Designing a minibinder against a Burkholderiaceae methylated-DNA--[protein]-cysteine S-methyltransferase

Target sequence: MYHAVVGAPFGKVGIEVDAVAGVVRSIVYLEDSVAARAPDSPIAELAARQIERYLGDARAPFDLPLAAAGTPFQRRVWQAMCEIPLGSVMSYGALAARVGGVARAVGQACGDNPFPLVVPCHRVVGANGLGGFSHHAGDGFYPRVKRWLIAHESSQLALAL

Starting binder, 63 residues: QEPYYFNIRKYQQKSMFYFYLLVFKKIKKKILADPSLSPEEIKEKIKKARRNAIKSYEEYLKR

Modelled complex:
């Protein structure tokens, strides 16, 4: 059950929270057909507001309490993703070298990220991701979201120039 | 299950530091590549670009 559903240029963003603990449990990309939903608690409102600000300006900060999740290895991968600079991308192999793992295991950890957007898994790409931006396979929803987020952050870098 | 308390803000500050460093480096590259600029103009434009990048990061830190 989503405790907020906010509009986005690519569709919607669903937010699940633990209102008693005051933490975000998950963030989910949703198709536009999912109905919008006003946040129903202070933590849901905080998350929705920060997500809306980021969607309007990729430089907007995220400062959200996130629920405990993941193994120690998964958390190392997710922390390393957070360090990838805005407007930049990193290959799965490069990220694996950074955290001391193998690309397949790192790719799985990236896919298991319960907090996309806030923990920026969209900044991790396959070997031809950045150079093959127009060559991404398929027109599925999640590839479109990823391409939009990468372009959103890249356009912010271009504007700052 | 305990709340997830890794300092997302700290990692984002690091990400944004490198973002503004990248902005500065790209502007510097464009300034150095501009054949219409004198050495004095190049020096001043780079100095201004550096100040602007620092200011932008300092403003981000206040948000």
């Amino acid at each position: 059950m989503y405790h907020a559903v906010v509009g986005a240029p690519f569709g919607k963003v669903g937010i699940e929270v633990d209102a008693v603990a005051g933490v975000v449990r998950s963030i989910v990309y949703l198709e536009d057909s999912v109905a919008a939903r006003a946040p129903d608690s202070p933590i849901a409102e905080l998350a929705a507001r920060q997500i809306e600000r980021y969607l309007g300006d990729a430089r907007a900060p995220f400062d959200l309490p996130l629920a405990a999740a993941g193994t120690p290895f998964q958390r190392r991968v997710w922390q390393a993703m957070c360090e990838i600079p805005l407007g930049s991308v990193m290959s799965y192999g490069a990220l694996a070298a950074r955290v001391g793992g193998v690309a397949r295991a790192v790719g799985q950890a990236c896919g298991d990220n319960p907090f996309p957007l806030v923990v920026p898994c969209h900044r991790v790409v396959g070997a031809n991701g950045l150079g093959g931006f127009s060559h991404h396979a398929g027109d599925g929803f999640y590839p479109r979201v990823k391409r939009w987020l990468i372009a959103h952050e890249s356009s912010q870098l271009a504007l700052a120039l | 299950q305990e709340p997830y308390y890794f300092n997302i803000r700290k990692y984002q500050q690091k990400s944004m530091f490198y973002f503004y460093l990248l902005v500065f480096k790209k502007i510097k590259k464009k300034i150095l590549a501009d054949p219409s600029l004198s050495p004095e103009e190049i020096k001043e434009k780079i100095k201004k670009a550096r100040r602007n990048a620092i200011k932008s990061y300092e403003e981000y830190l206040k948000r």

The binder's N-terminal loop began near target Leu66, Ala68 and Arg75. Its first helix ran past target Phe62, Cys82, Glu83 and Leu86 toward Leu157 and Leu161, and its C-terminal end lay on target Pro61. All structures and outcomes here come from computed predictions, not from measurements of affinity. Each design was compared with the parent sequence, meaning the best design up to that point.

1. E2P/F19Y was predicted to stabilize the complex and became the parent sequence. In the first helix, binder Tyr19 kept the phenylalanine's packing on target Leu86 and Leu157, lost Arg59, and gained a hydrogen bond to the Gln156 backbone. Binder Pro2 only grazed target Ala68. The added hydroxyl is a plausible source of the gain, although neither mutation was tested alone.

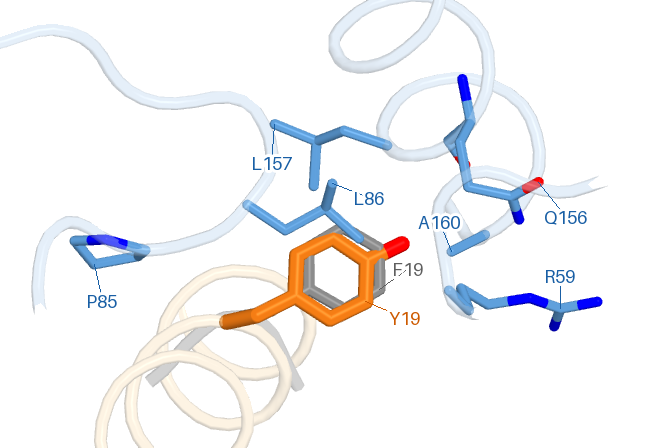
F19Y near target Leu86, Gln156 and Leu157, with the old side chain gray, the new one orange and target residues blue. The close-ups each come from a single predicted structure, whose polar contacts are dashed; some don't hold up in repeat predictions, and the text doesn't count them.

2. With V23W/R63T, the modelled interface deteriorated sharply. Binder Trp23 still packed on target Ala160 and hydrogen-bonded to its backbone, but the neighboring binder Leu22 lost target Leu157. At the C-terminus, binder Thr63 kept little of the arginine's contact with target Pro61. The indole may have been too bulky for this part of the helix, though the threonine could share the blame.

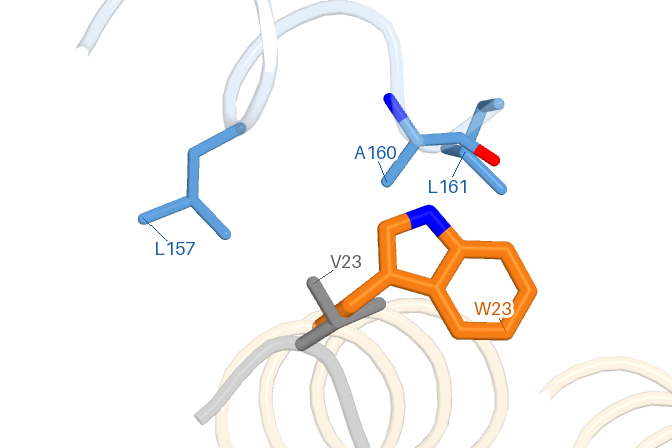
V23W beside target Leu157, Ala160 and Leu161.

3. Y5L/F6L/K14L was expected to hurt. Binder Leu5 moved off target Val23 and Ala67 onto Leu66, Arg75, Trp78 and Phe115, taking over the backbone hydrogen bond to Leu66 from position 6. Binder Leu6 retained only target Gln79, whereas phenylalanine had also reached Leu66, Trp78 and Val119. Binder Leu14 could not keep the salt bridge to target Glu83. Those losses may have outweighed the new packing.

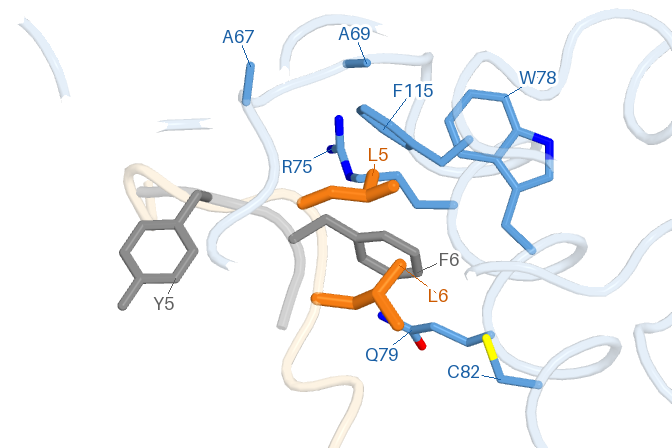
F6L and Y5L near target Arg75, Trp78, Gln79 and Phe115.

4. The predicted effect of Y11F/K14P/K26M was strongly negative, and the binder could not be placed reliably. In the parent sequence, Tyr11 had hydrogen-bonded to target Gln79, Lys14 had paired with target Glu83, and Lys26 had rested on target Leu161. Proline lacks a backbone NH and disrupts helices, making K14P the likeliest culprit, though it was not isolated.

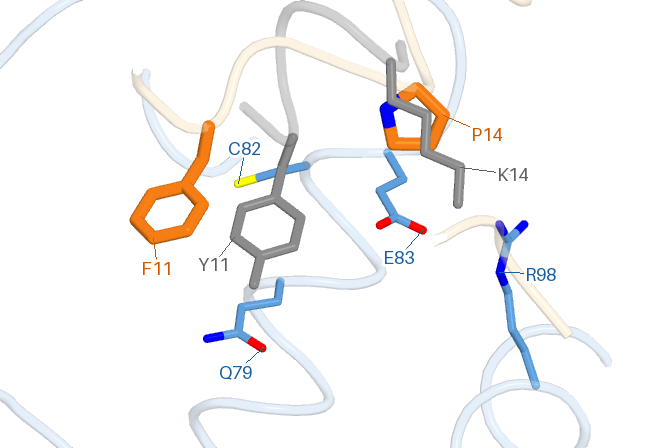
Y11F and K14P laid onto the earlier design's pose, near target Gln79, Cys82 and Glu83.

5. Y4T/Y5M/Y60V was predicted to weaken binding. Binder Thr4, like the tyrosine before it, made only glancing contact. Binder Met5 left target Val23 and Ala67 for Leu66, Ala68, Ala69, Arg75 and Trp78, with a backbone hydrogen bond to Leu66. In the second helix, however, binder Val60 lost the tyrosine's packing on target Pro61, and binder Lys14 and Ser15 stopped packing on target Glu83. The loop's gains may have been masked by these losses.

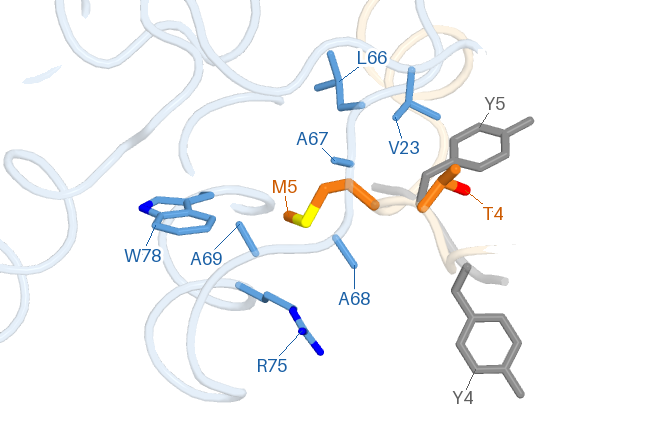
Y5M and Y4T near target Leu66, Ala68, Arg75 and Trp78.

6. Y60I alone was predicted to destabilize the complex severely. Binder Ile60 lost target Pro61 and only brushed Arg59, while binder Ser15 lost its packing on target Glu83. Proline rings stack well on aromatic faces, which a branched aliphatic side chain cannot supply. This suggests that Y60V had also been costly in the previous design.

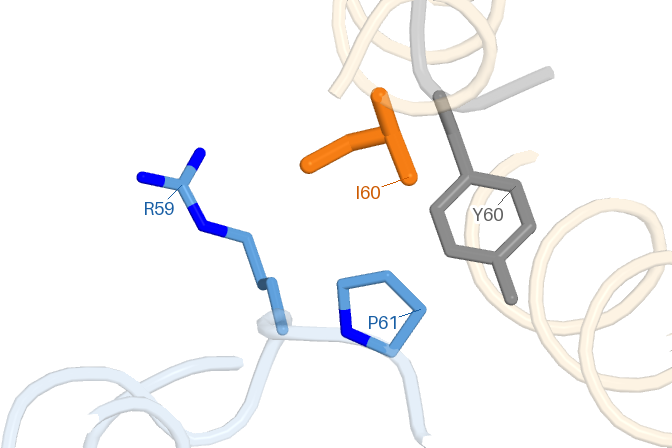
Y60I beside target Arg59 and Pro61.

7. R63L left the modelled interface about as good as before and was not kept. Binder Leu63 packed on target Pro61 as arginine had, so a nonpolar surface apparently sufficed for that contact. Binder Tyr4 gained hydrogen bonds to target Gln79 and the Ala68 backbone, without any net benefit.

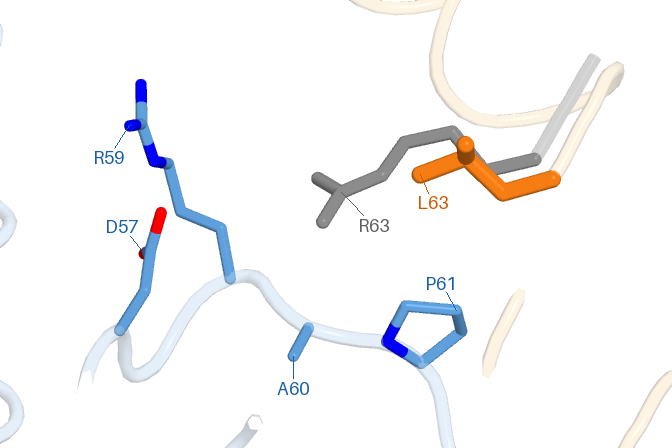
R63L near target Asp57, Arg59 and Pro61.

8. Q12F/L22F/I27A was expected to hurt badly and yielded no trustworthy pose. Binder Gln12 had packed on target Pro61 and Phe62 and hydrogen-bonded to the Phe62 backbone, a bond that a phenylalanine side chain cannot make. Binder Leu22 and Ile27 had packed on target Leu157 and Leu161, respectively. With all three first-helix positions changed together, the damage could not be assigned.

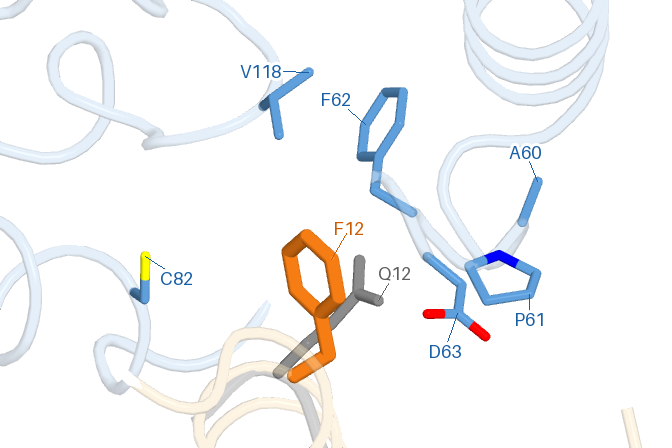
Q12F laid onto the earlier design's pose, near target Pro61, Phe62 and Asp63.

9. For Y5W/R9N, the predicted effect was large and negative. Binder Trp5 exchanged the tyrosine's contacts with target Val23 and Ala67 for Leu66 alone. Binder Asn9 scarcely reached target Asp63, on which arginine had packed. A poorly seated indole or the loss of a long, positive side chain beside an aspartate could have been responsible.

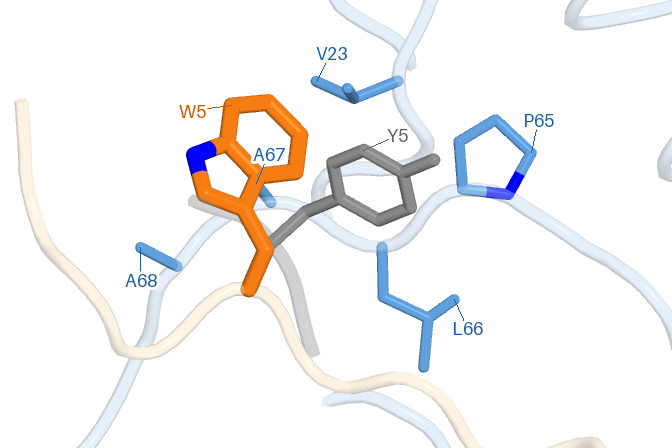
Y5W near target Val23, Leu66 and Ala67.

10. M16I/V23Y was predicted to weaken binding greatly, leaving the binder's placement uncertain. Binder Met16 had lain against target Arg59 and Leu86, and binder Val23 against target Ala160. A second poor result with a large aromatic at position 23 hinted at limited room, but replacing flexible methionine with β-branched isoleucine could also have mattered.

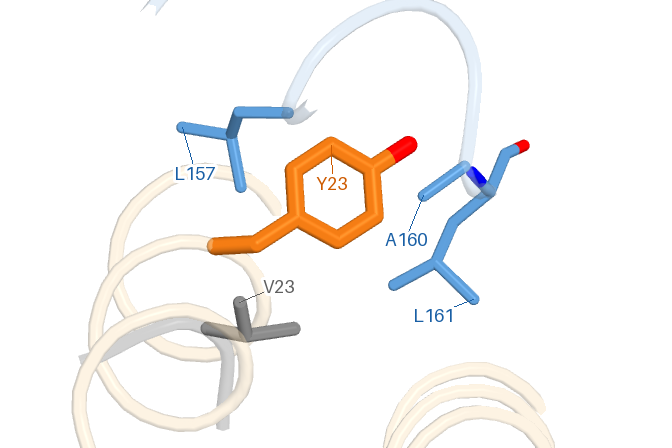
V23Y near target Leu157, Ala160 and Leu161.

11. I8L/I27V made little predicted difference, and the parent sequence stayed. Binder Leu8 kept target Cys82 but lost Phe62 and Val118, while binder Val27 still reached target Leu161. Binder Gln12 lost its hydrogen bond to target Phe62, and binder Ser15 gained one to target Arg123, perhaps in compensation.

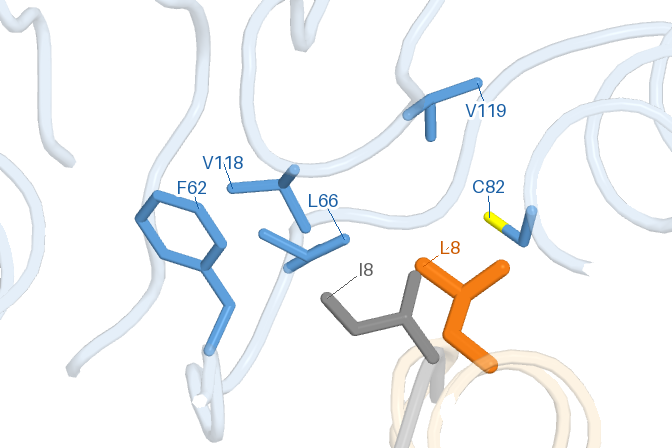
I8L near target Phe62, Cys82 and Val118.

12. Y18I/V23I was also predicted to be roughly neutral and was set aside. Binder Ile18 packed on target Pro85 as tyrosine had, and binder Ile23 extended from target Ala160 to Leu157 and Leu161. Meanwhile, binder Ser15 lost its hydrogen bonds to the backbone of target Ile84 and Leu86. Position 23 thus seemed to tolerate a modest aliphatic enlargement.

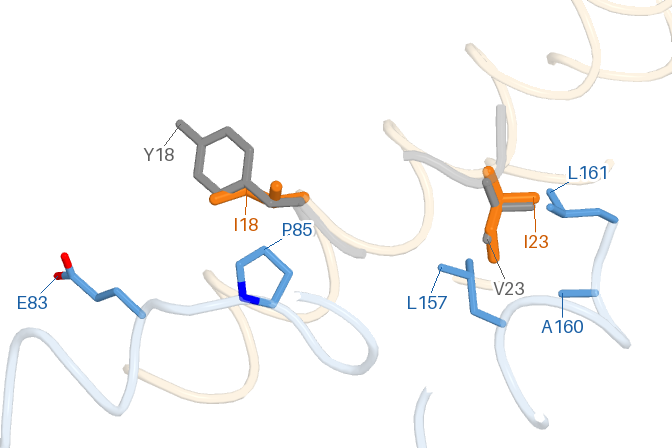
V23I and Y18I near target Pro85, Leu157, Ala160 and Leu161.

13. With Y11L/L22R, the modelled interface improved, giving a new parent sequence. Binder Leu11 kept its packing on target Gln79 and Cys82 but gave up the tyrosine's hydrogen bond to Gln79 and its contact with Glu83. Binder Arg22 traded packing on target Leu157 for a hydrogen bond to Ser88. The tyrosine's hydroxyl was evidently dispensable here, and arginine's reach to a polar loop may have helped, though the two effects were not separated.

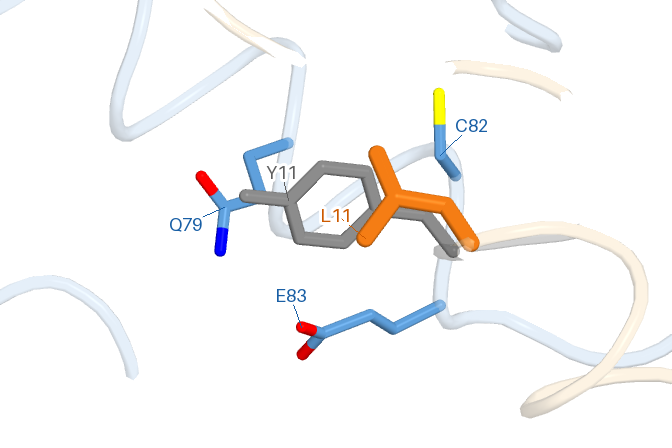
Y11L beside target Gln79, Cys82 and Glu83.

14. Y5T/K14R was expected neither to help nor to hurt appreciably and was not carried forward. Binder Thr5 made no lasting contact, where tyrosine had packed on target Arg75. Binder Arg14 kept the positive charge but not the salt bridge to target Glu83. Neither lost interaction appeared essential in this background.

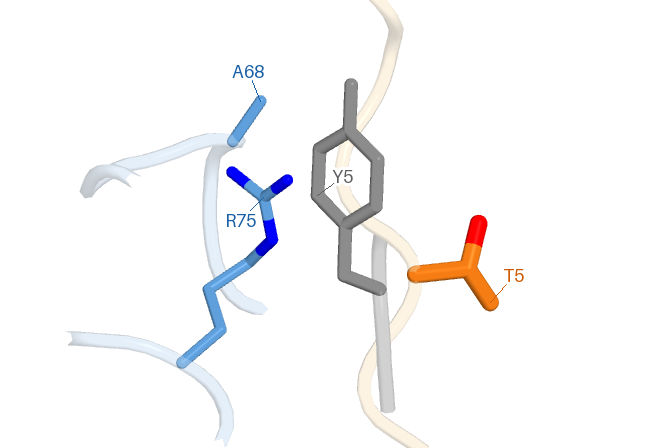
Y5T near target Ala68 and Arg75.

15. Y60W was predicted to strengthen binding and entered the parent sequence. Binder Trp60 retained target Pro61, added packing on Arg59 and hydrogen-bonded to the Arg59 backbone. Binder Arg63 also gained a salt bridge to target Asp57. This single mutation earned the credit, probably because an indole combines a broad aromatic face with an NH donor, both missing from valine and isoleucine.

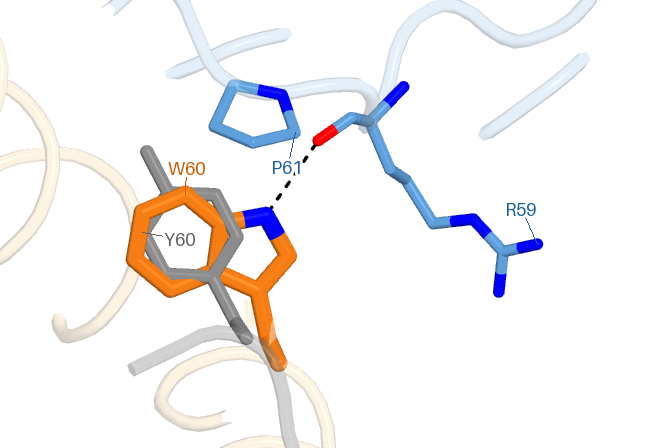
Y60W beside target Arg59 and Pro61.

16. The modelled interface deteriorated with Y4F/R63N. Binder Phe4 packed on target Leu66, Ala68, Arg75, Trp78 and Phe115, where tyrosine had held no stable contact. Binder Asn63 lost the salt bridge to target Asp57 and most of the contact with Pro61, although it removed a like charge near Arg59. As with threonine, a short polar side chain may have left Pro61 poorly covered, but the phenylalanine could not be cleared.

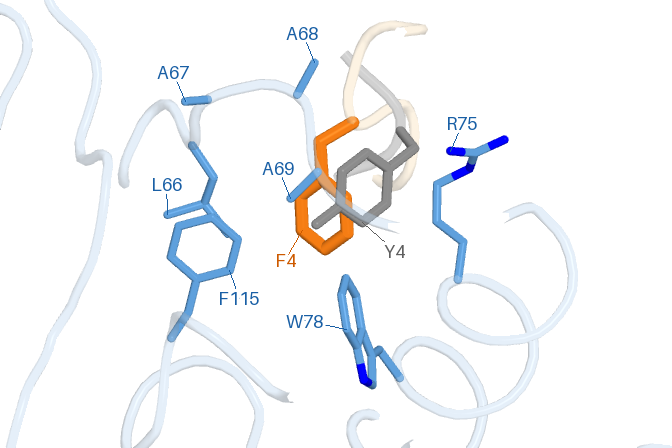
Y4F near target Leu66, Arg75, Trp78 and Phe115.

17. Y5M/K26L/P39E was expected to help and became the parent sequence. Where tyrosine had touched only target Trp78, binder Met5 also packed on Leu66, Ala68, Ala69, Arg75 and Phe115 and made a backbone hydrogen bond to Leu66. Binder Leu26 added target Leu157 to the lysine's contact with Leu161, while position 39 stayed off the interface. Better nonpolar packing at both sites is a reasonable explanation. Met5 had appeared in the less favorable design 5, but there it came with the loss of the aromatic at position 60.

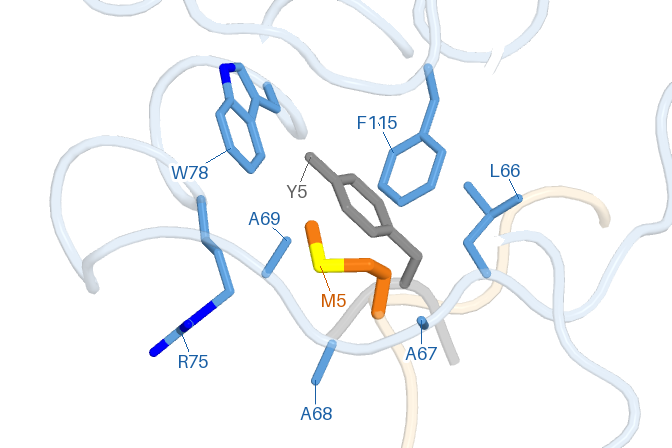
Y5M near target Leu66, Ala69, Arg75, Trp78 and Phe115.

18. M16W/Y19H was predicted to destabilize the complex markedly. Binder Trp16 packed on target Arg59 and Leu86 as methionine had, but binder His19 lost Leu86 and kept only Leu157. Binder Arg22, Ile27 and Trp60 also lost interactions with target Gly87, Leu161 and Arg59, respectively. Extra bulk at 16 or a smaller, more polar ring at 19 may have unseated the helix.

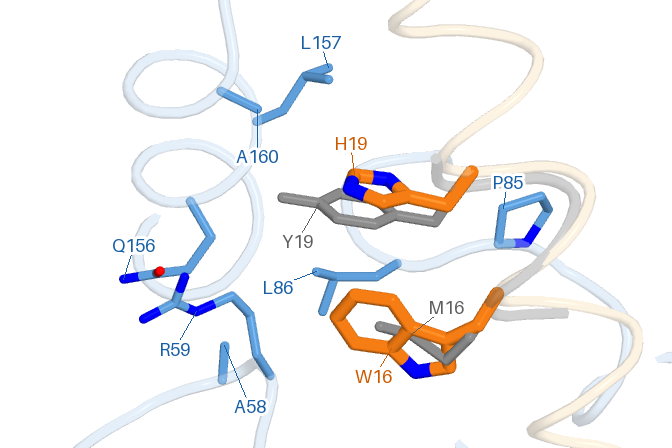
Y19H and M16W near target Arg59, Leu86 and Leu157.

Design 17 was the best overall, with a confidently modelled interface and a large predicted improvement over the start. It carried E2P/Y5M/Y11L/F19Y/L22R/K26L/P39E/Y60W.

Final sequence: QPPYMFNIRKLQQKSMFYYYLRVFKLIKKKILADPSLSEEEIKEKIKKARRNAIKSYEEWLKR

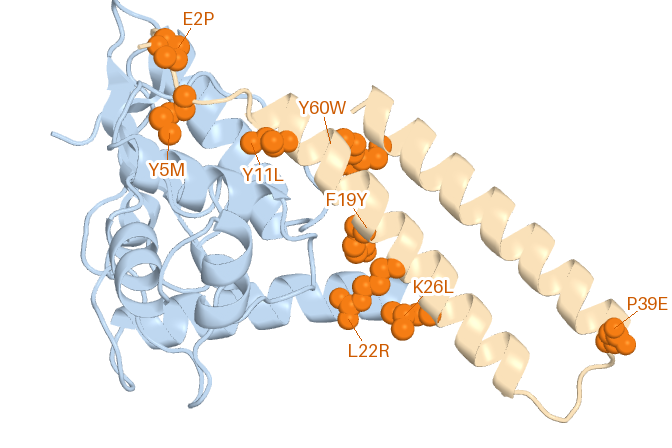
The whole final complex, with the target pale blue, the binder pale orange and the side chains that differ from the start as orange spheres.

The predictions favored a large aromatic at binder position 60, best of all tryptophan, against target Arg59 and Pro61, with arginine or leucine beside it at 63. This aromatic preference was the clearest lesson, since single mutations tested it. With less certainty, they favored Met5 and Phe6 on the nonpolar patch around target Leu66 and Trp78, and aliphatic side chains at 8 and 11 near target Phe62 and Cys82. Further along the helix, binder Met16 and Tyr19 covered target Leu86, and small or medium aliphatics at 23, 26 and 27 suited target Leu157, Ala160 and Leu161. Binder Gln12 and Arg22 supplied hydrogen bonds to the target's Phe62 backbone and Ser88, respectively.

The predictions argued most directly against branched aliphatics at binder position 60. From combined mutations, they also cautioned against large aromatics at 23, short polar residues at 63, proline within the first helix, and replacing Phe6, Gln12 or Met16. Extra contacts in the N-terminal loop did not ensure a better design when others were lost elsewhere.